The target is the outer membrane chaperone Skp, from the Bacteroidota/Chlorobiota group; the sequence may be one domain of it.

Target sequence: MFRIFFVFCFLFFFEGYTQKFGYVNSEFILNSMPEYKEALSEIDNLSKAWEKEVSDMYIEIEKKEITLKNEEILLTKDMFEEKRLQLDEEWKEIKNYQQKVFGFEGLYFLKKKELIQPIQDILFESIEKIAKKNRLQIIFDKSSEPVLLYTNPIHDYTDYVLEDLGVTKKNN

Starting binder, a nanobody numbered sequentially along the chain: QVQLQESGGGLVQAGGSLRLSCAASGSISSRGTMGWYRQAPGKQREFVAISLRELTFYAGSVKGRFTISRDNAKNTVYLQMNSLEPEDTAVYYCNVLNIKGEYWGQGTQVTVSA

Predicted complex (target, then binder):
């Protein structure tokens, strides 16, 4: 029983002995890619345009609130209630629009994904190419969770990926 | 309610051009998002172009080849498609998102032959 257990442990040890790993800083690579910077600028412009549109809607509805308050003394109960209901529906419409754009999985986030995803795919393909060329079984991302407390620079493949992508290193 | 109708699709040779139109049956505010999406067979619907206020946005695959424009007086949005490639073959959908809701057209087929 002990001899069989030792043989089984020895086989596991053999397989682990040949494993290679490396790491990259994916955020650094992305931020060095001109197309990534362009995408972020487009996303920022789109976000600002939607934010301005929503802001203008709130400004306009606040003016309608003041108008309704000032008109109240001139309205019958029924007329006031009808206008109040209409204004409440307008508030709902503005909040619904804001949520469709900026809410969870809203149009802003879907558009951000659509603009960024092709660039990330190019990055991941380059990382895979470099990993295969260097016989790496695992490559870790320094810029994501979990946090790597120590990494030996000899295992850093960031510059190899930058070279494969034809991207000028941004430390000059 | 706003109804959207696309037109201008068809069969075109690679390298050719088409202009899609999307007419709205109701008044469209100059506010809100107007855009074009497409869906190739067996694929998810994807973003093509968006017009919002004074800004236009394009998917990377069509940037420089496609131009979105809108004519608010005619309640119409256009997509000028130049340098068409077989990969552009899809059903193209017009989309409007404004304070009243989100509206989709029925779609128009674009086929680009090699």
């Amino acid at each position: 029983m002990f001899r069989i257990f030792f043989v089984f442990c020895f086989l596991f040890f053999f397989e682990g002995y040949t494993q290679k790993f490396g790491y990259v800083n994916s955020e650094f690579i992305l931020n060095s890619m001109p197309e990534y910077k362009e995408a972020l600028s487009e996303i920022d412009n789109l976000s600002k345009a939607w934010e301005k549109e929503v802001s203008d809607m709130y400004i306009e509805i606040e003016k309608k609130e003041i108008t309704l308050k000032n008109e109240e003394i001139l309205l019958t109960k029924d007329m006031f209630e009808e206008k109040r209901l209409q204004l409440d529906e307008e508030w709902k419409e503005i909040k619904n629009y804001q949520q469709k754009v900026f809410g969870f999985e809203g149009l802003y986030f879907l558009k951000k994904k659509e603009l960024i995803q092709p660039i990330q795919d190019i990055l991941f393909e380059s990382i895979e190419k470099i990993a295969k060329k260097n016989r790496l079984q695992i490559i870790f991302d320094k810029s994501s969770e979990p946090v790597l407390l120590y990494t030996n620079p000899i295992h850093d493949y960031t510059d190899y990926v930058l070279e494969d992508l034809g991207v000028t290193k941004k430390n000059n | 309610q706003v109804q959207l109708q696309e037109s201008g699709g068809g069969l075109v040779q690679a390298g050719g051009s088409l202009r899609l139109s999307c007419a709205a049956s109701g008044s469209i505010s100059s506010r809100g998002t107007m855009g074009w999406y497409r869906q190739a067979p067996g694929k998810q619907r994807e973003f093509v172009a968006i017009s919002l206020r004074e800004l236009t946005f394009y998917a990377g695959s069509v940037k420089g080849r496609f131009t979105i424009s809108r004519d608010n007086a005619k309640n119409t949005v256009y997509l000028q498609m130049n340098s068409l490639e077989p990969e552009d073959t899809a059903v193209y959908y017009c989309n409007v998102l404004n304070i009243k809701g989100e509206y989709w057209g029925q779609g128009t087929q674009v086929t680009v032959s090699a």

Every structure and every outcome below is computed by a structure prediction model; no assay has measured any of this binding.

Would you be able to tell me whether swapping G to S at position 32 (CDR1) and I to V at position 50 (CDR2) damages the interface between this binder and the target?

Prediction: No, binding likely holds, at about the same level, and the starting design stays the baseline. The backbone of the binder's G32 hydrogen-bonds to the target's E53, and S32 loses that contact. I50 has no steady contact with the target, and neither does V50. T33 now packs against the target's W50, which may offset the lost hydrogen bond.

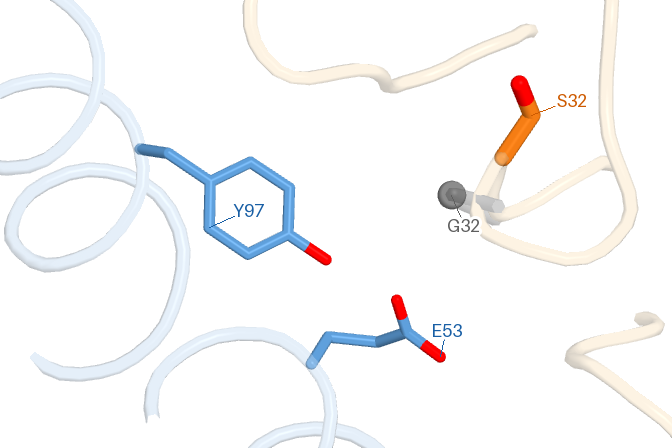
Close-up of G to S at position 32, with the old side chain in gray, the new one in orange and the target's E53 and Y97 in blue. Only one of the repeated predictions is pictured each time, with dashes for its possible hydrogen bonds; some don't hold up in repeat predictions, and the text doesn't count them.

Better, worse or tie: which tag fits the variant with R to S at position 53 and F to Y at position 57, both in CDR2?

Prediction: Worse. The baseline is unchanged. In it, R53 lies along the target's K52 and forms a salt bridge with the target's D56, while F57 packs on E42, N45 and L46 of the target. In the variant, the model cannot place either new side chain reliably. S has no charge to offer D56, which probably costs something, though the two swaps are not separated here.

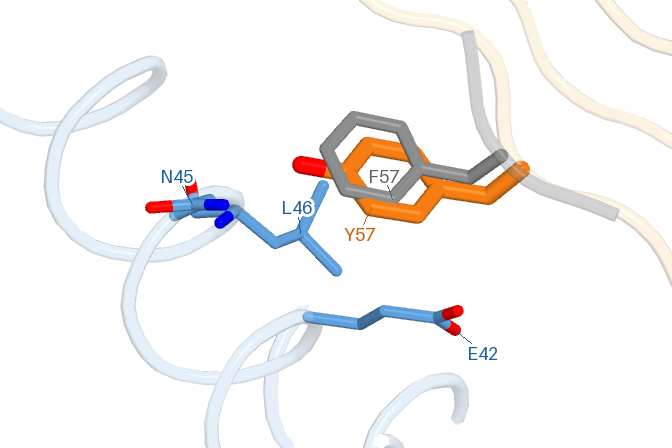
Close-up of F to Y at position 57, with the target's E42, N45 and L46.

Can L to V at position 52 (CDR2), together with N to I at position 98 and E to D at position 102 (both CDR3), be regarded as beneficial for engagement of the target?

Prediction: No, the trio is detrimental, and the baseline stands. The contacts don't show why. V52 still packs on the target's A49 and W50, as L52 does. Position 98 only grazes the target's Y97 before and after, and position 102 only grazes the target's K100. There are even gains: T33 hydrogen-bonds to Y97, and I50 reaches L46 and W50. More contacts on paper do not guarantee a better prediction.

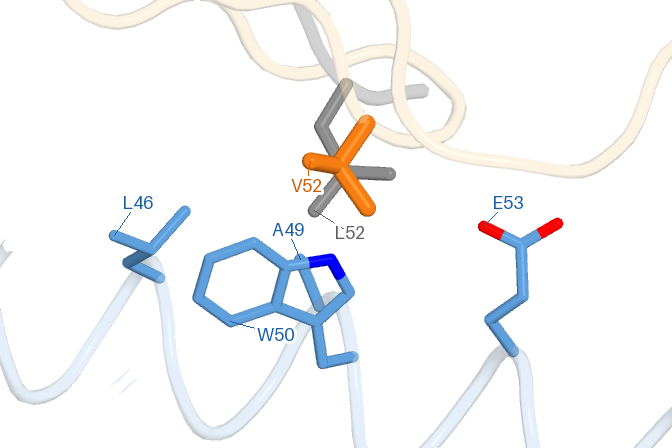
Close-up of L to V at position 52, with the target's L46, A49, W50 and E53.

Do I to A at position 50 and Y to N at position 58, both in CDR2, damage the interface?

Prediction: Yes, binding likely suffers, and by a large margin. The baseline is kept. I50 has no steady contact there, and Y58 only brushes the target's E42 and L115, so the baseline contacts don't explain so large a drop. In the variant, neither A50 nor N58 settles into a position the model trusts. Which swap matters more remains open.

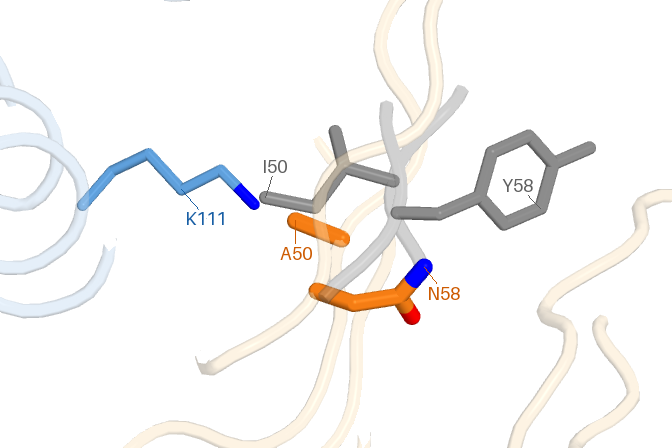
Close-up of Y to N at position 58 and I to A at position 50, with the target's K111.

What tag, better, worse or tie, goes to the variant with R to I at position 53 (CDR2), N to G at position 98 and I to A at position 99 (both CDR3)?

Prediction: Worse, and far worse at that; the next step again begins from the starting design. R53 loses its charge, and with it any salt bridge to the target's D56. I99 packs on the target's M57, E93 and I94, while N98 merely grazes Y97. None of the three replacements is placed with confidence. A99 is much smaller than I99 and has less nonpolar surface to offer, a likely part of the loss, but three swaps together leave the blame shared.

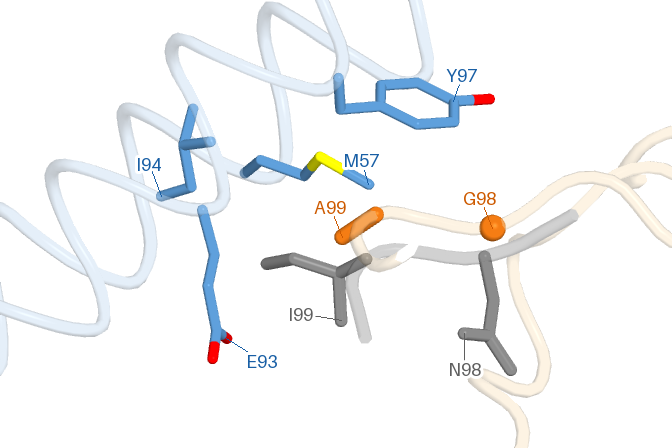
Close-up of I to A at position 99 and N to G at position 98, with the target's M57, E93, I94 and Y97.

Is it beneficial for engagement of the target to swap R to Y at position 31 (CDR1), L to F at position 52 and L to I at position 55 (both CDR2)?

Prediction: No, it is strongly detrimental, so the baseline does not move. R31 forms a salt bridge with the target's E60, which an uncharged Y cannot replace. L52 packs on the target's A49 and W50, and L55 lightly touches N45 and A49. All three new side chains are left without a dependable placement. The lost charge at position 31 is one plausible cause among three.

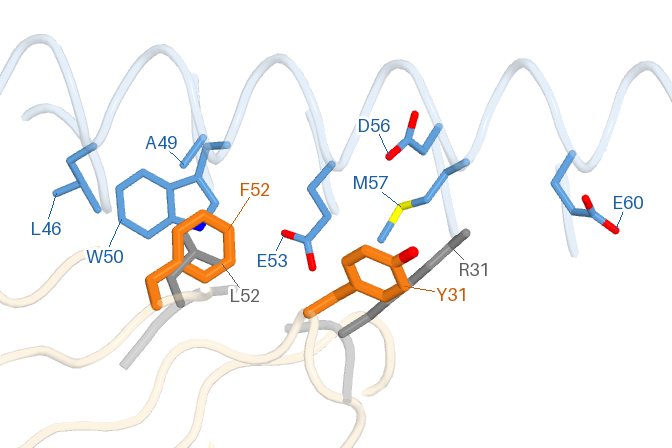
Close-up of L to F at position 52 and R to Y at position 31, with the target's L46, A49, W50, E53, D56, M57 and E60.

Does the interface suffer when F becomes Y at position 57 (CDR2) and K becomes W at position 100 (CDR3)?

Prediction: Yes, binding likely suffers badly, and the baseline holds its place. K100 packs on the target's E93 and pairs with its negative charge; W100 is neutral and cannot. F57 gives up its contacts with the target's E42, N45 and L46, and Y57 finds no reliable position. The missing charge pair probably contributes, but Y57 may contribute as well.

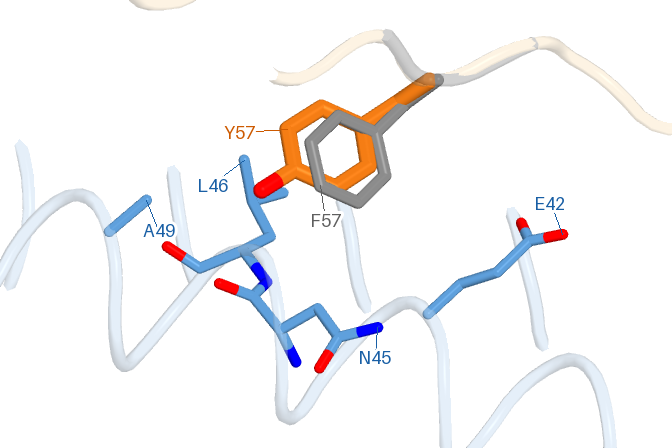
Close-up of F to Y at position 57, with the variant laid onto the earlier design's pose, and the target's E42, N45, L46 and A49.

How would you tag F to H at position 57 along with K to R at position 100: better, worse or tie?

Prediction: Worse. The starting design is still the one to beat. R100 keeps the positive charge that K100 uses against the target's E93, yet the model does not place R100 with confidence, nor H57. H is more polar than F, which may suit the target's L46 poorly. Keeping the charge at position 100 is evidently not enough to rescue this pair.

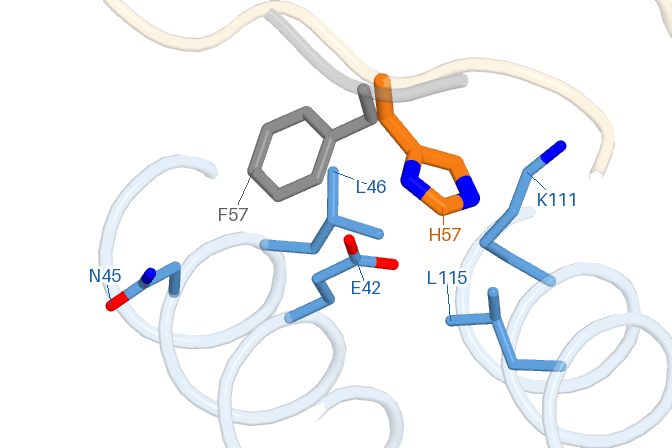
Close-up of F to H at position 57, with the target's E42, N45, L46, K111 and L115.

Can L to V at position 52 (CDR2) with I to P at position 99 (CDR3) be regarded as beneficial?

Prediction: Yes, it is beneficial, and this variant becomes the new baseline. V52 keeps the packing on the target's A49 and W50. P99 still packs on the target's M57 and E93, and trades I94 for Y97. P is nonpolar and larger than A, which may help it hold this patch. Elsewhere, T33 gains a hydrogen bond to Y97, I50 packs on W50, and R53 packs on E53. The gain belongs to the pair, since neither swap is tested alone.

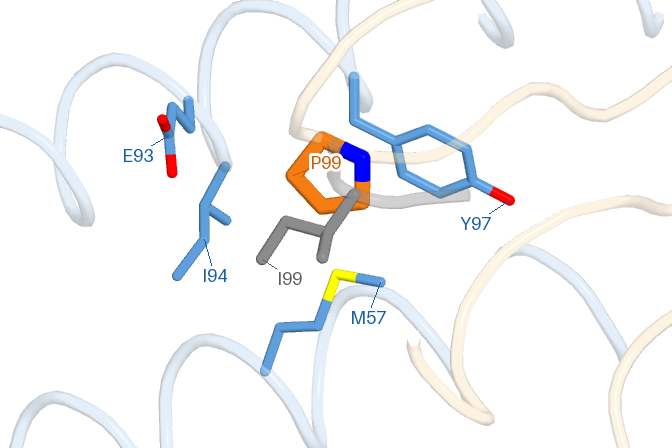
Close-up of I to P at position 99, with the target's M57, E93, I94 and Y97.

Does a single swap, T to W at position 33 in CDR1, damage the interface?

Prediction: Yes, binding likely suffers, and heavily. The baseline with V52 and P99 carries on. There, T33 hydrogen-bonds to the target's W50 and Y97 and packs on L107. W33 has no position the model can vouch for. W is far larger than T, so a likely reading is that this spot has no room for it. With only one swap made, the predicted loss is clearly its own.

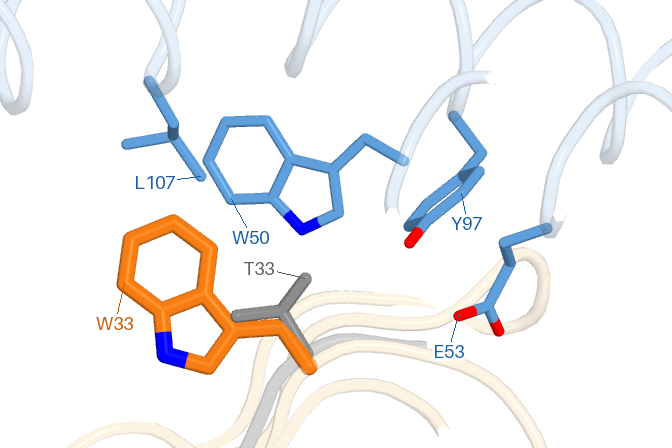
Close-up of T to W at position 33, with the target's W50, E53, Y97 and L107.

Better, worse or tie for T to I at position 33, F to W at position 57 and K to I at position 100?

Prediction: Worse, by a wide margin, and the baseline remains. I33 cannot make the side-chain hydrogen bonds that T can, and I100 has no charge for the target's E93. F57, which packs on the target's N45 and L46, gives way to a bulkier W. None of the three is confidently placed. The lost polar and charged partners are a reasonable suspicion, not an isolated cause.

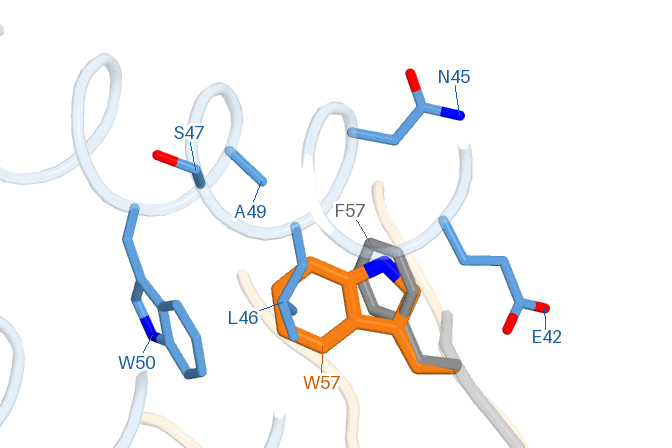
Close-up of F to W at position 57, with the variant laid onto the earlier design's pose, and the target's E42, N45, L46, S47, A49 and W50.

Is G to A at position 32 (CDR1) with F to R at position 57 (CDR2) beneficial for engaging the target?

Prediction: No, it is severely detrimental; the baseline is untouched. A32 loses the backbone hydrogen bond to the target's E53. R57 now packs on the target's E42, an opposite charge, but drops N45 and L46. Giving up nonpolar contact with L46 may outweigh the new neighbor. Losing the bond at position 32 went with a tie earlier, which hints that R57 matters more here without proving it.

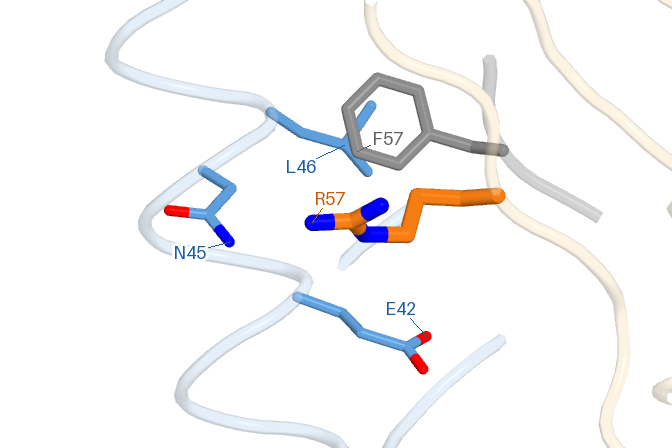
Close-up of F to R at position 57, with the target's E42, N45 and L46.

Would V to W at position 52 (CDR2), N to S at position 98 and P to H at position 99 (both CDR3) harm the interface?

Prediction: Yes, binding likely suffers greatly, so the baseline stays put. V52 packs on the target's A49 and W50, and P99 on M57, E93 and Y97; N98 just skims Y97. The model finds no trustworthy placement for W52, S98 or H99. W is much bulkier than V, and crowding at position 52 is one possible cause, though H99 could share it.

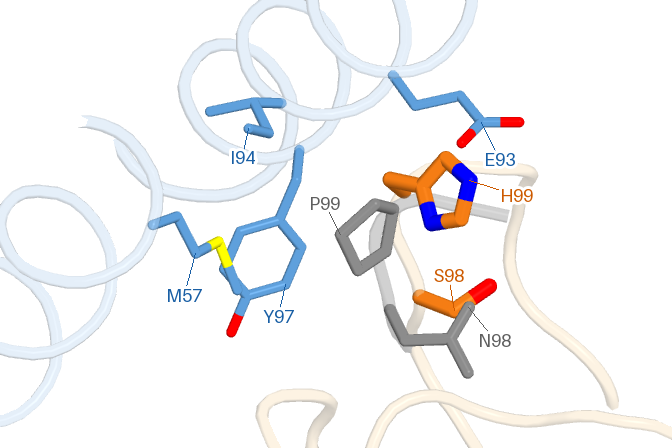
Close-up of P to H at position 99 and N to S at position 98, with the variant laid onto the earlier design's pose, and the target's M57, E93, I94 and Y97.

Tag the variant with I to Q at position 50, in CDR2: better, worse or tie?

Prediction: Worse, and the drop is large. The baseline keeps I50, which packs on the target's L46, W50 and K111. Q50 holds on to W50 alone. Q is polar where I is nonpolar, a likely reason it suits L46 less well. This is a lone swap, so the predicted damage can be assigned to it.

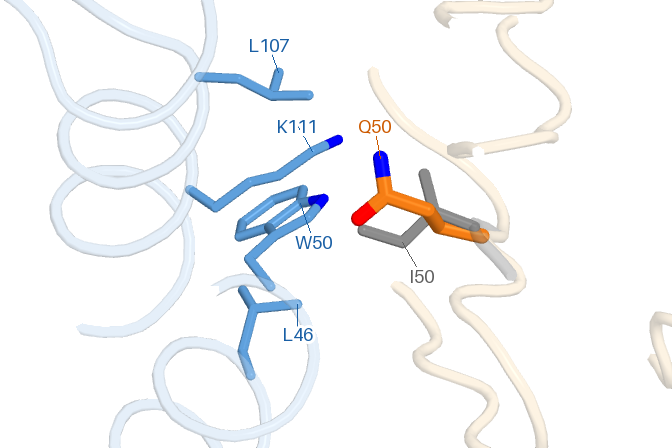
Close-up of I to Q at position 50, with the target's L46, W50, L107 and K111.

Can L to A at position 55, again in CDR2 and again alone, be regarded as beneficial?

Prediction: Yes, it is beneficial, and A55 joins V52 and P99 in the new baseline. Its own contact does not grow: L55 packs on the target's A49, while A55 only lightly touches N45 and A49. Nearby, F57 gains packing on the target's L115 and loses N45. The smaller side chain may leave F57 freer to shift, but the contacts do not settle the matter.

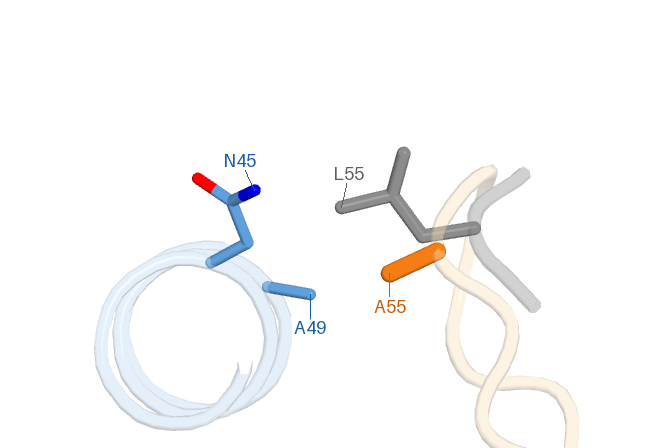
Close-up of L to A at position 55, with the target's N45 and A49.

Do G to Y at position 32 (CDR1), V to I at position 52 (CDR2) and L to V at position 97 (CDR3) damage the interface?

Prediction: Yes, binding likely suffers, and severely; the baseline with A55 continues. The contacts are a poor guide. Y32 keeps the backbone hydrogen bond to the target's E53, and I52 keeps A49 and W50 while adding E53. There are gains at R31, T33 and Y37. On the other side, V97 loses K100 but keeps Y97 and L107, and R53 loses A49. Those losses look too small to explain the result.

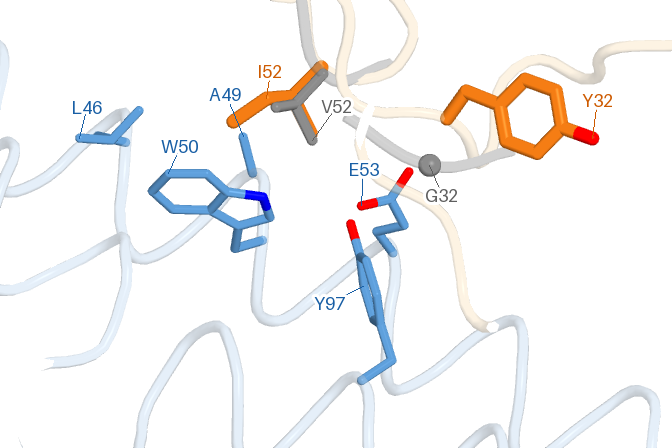
Close-up of V to I at position 52 and G to Y at position 32, with the target's L46, A49, W50, E53 and Y97.

What tag suits F to A at position 57, Y to L at position 58 (both CDR2) and N to L at position 98 (CDR3)?

Prediction: Better. This variant takes over as the baseline. F57 packs on the target's L46, K111 and L115; the much smaller A57 keeps L46 and L115 and adds E42. L58 lightly touches E42 and L115, where Y58 has no steady contact, and position 98 still only grazes Y97. Around them, Y37 hydrogen-bonds to the target's K111, and A55 packs on N45 and L46. Small A57 may let neighbors sit closer, but the three swaps share the credit.

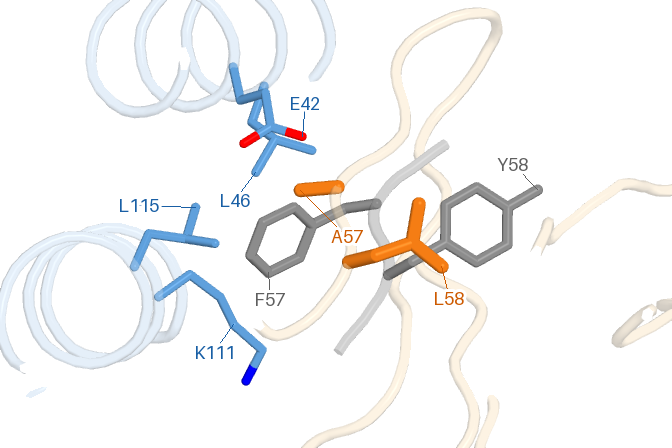
Close-up of F to A at position 57 and Y to L at position 58, with the target's E42, L46, K111 and L115.

Is there a benefit in R to P at position 31 (CDR1), V to L at position 52 and A to V at position 55 (both CDR2)?

Prediction: No, it is detrimental, and the baseline is retained. R31 lightly touches the target's E53, D56, M57 and E60; P31 has no steady contact and no charge to set beside those acids. L52 keeps A49 and W50, and V55 even adds A49 to N45 and L46. But the whole pose shifts: T33 loses its backbone hydrogen bond to Y97 and its packing on L107, and R53 loses A49. The lost charge may matter, but no single swap can be blamed.

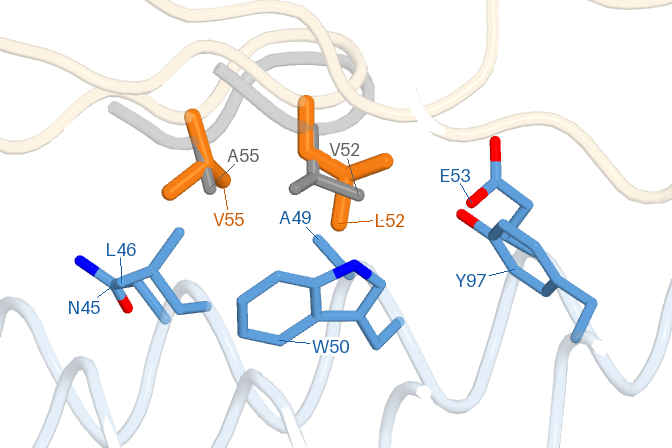
Close-up of V to L at position 52 and A to V at position 55, with the target's N45, L46, A49, W50, E53 and Y97.

The best design overall is therefore the baseline that entered this last step. It differs from the start by V52, A55, A57, L58, L98 and P99, and it is predicted to be far better than the start.

Final binder: QVQLQESGGGLVQAGGSLRLSCAASGSISSRGTMGWYRQAPGKQREFVAISVREATALAGSVKGRFTISRDNAKNTVYLQMNSLEPEDTAVYYCNVLLPKGEYWGQGTQVTVSA

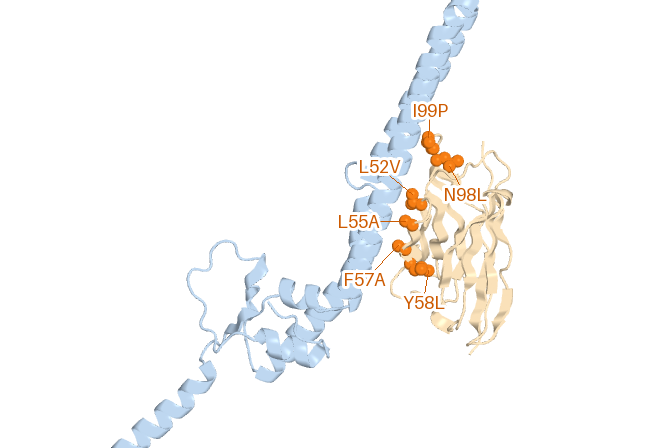
The whole final complex, with the target in pale blue, the binder in pale orange and the side chains that differ from the start as orange spheres.

What does this target want from a binder? Its site is a helical surface where nonpolar residues (L46, A49, W50, M57, L107, L115) sit among acids (E42, E53, D56, E60, E93), and the predictions favor a binder that answers both.

For the nonpolar part, CDR2 carries much of the load. Position 50 favors I: Q alone is much worse, A fails in company, and V ties in company. Position 52 favors a modest aliphatic side chain. V is in the best design, although it also appears in a losing trio, and the variants with F or W there do far worse. Position 55 favors A, the clearest gain from a single swap. Position 57 does well with A, whereas Y, H, W and R all appear in losing variants, always with other swaps. In CDR3, P at position 99 goes with a gain, and A and H with large losses, again in company.

For the charged part, the predictions favor keeping R53 near the target's D56, K63 near E42 and K100 near E93. Every variant that changes R53 or K100 does worse, even K100 to R, but none tests those positions alone, and K63 is never changed. R31 looks worth keeping on the same terms, though its contact in the later designs is light.

T33 is the position to protect in CDR1. It hydrogen-bonds to the target's W50 and Y97, and W in its place is much worse on its own. The backbone hydrogen bond from G32 to E53 seems less decisive, since one variant without it ties and one that keeps it fails.

The things to avoid, then, are large aromatic side chains at positions 33 and 52, a polar one at position 50, and the loss of positive charge facing the acids. Contact lists need care too: some variants gain contacts and are still predicted to be worse.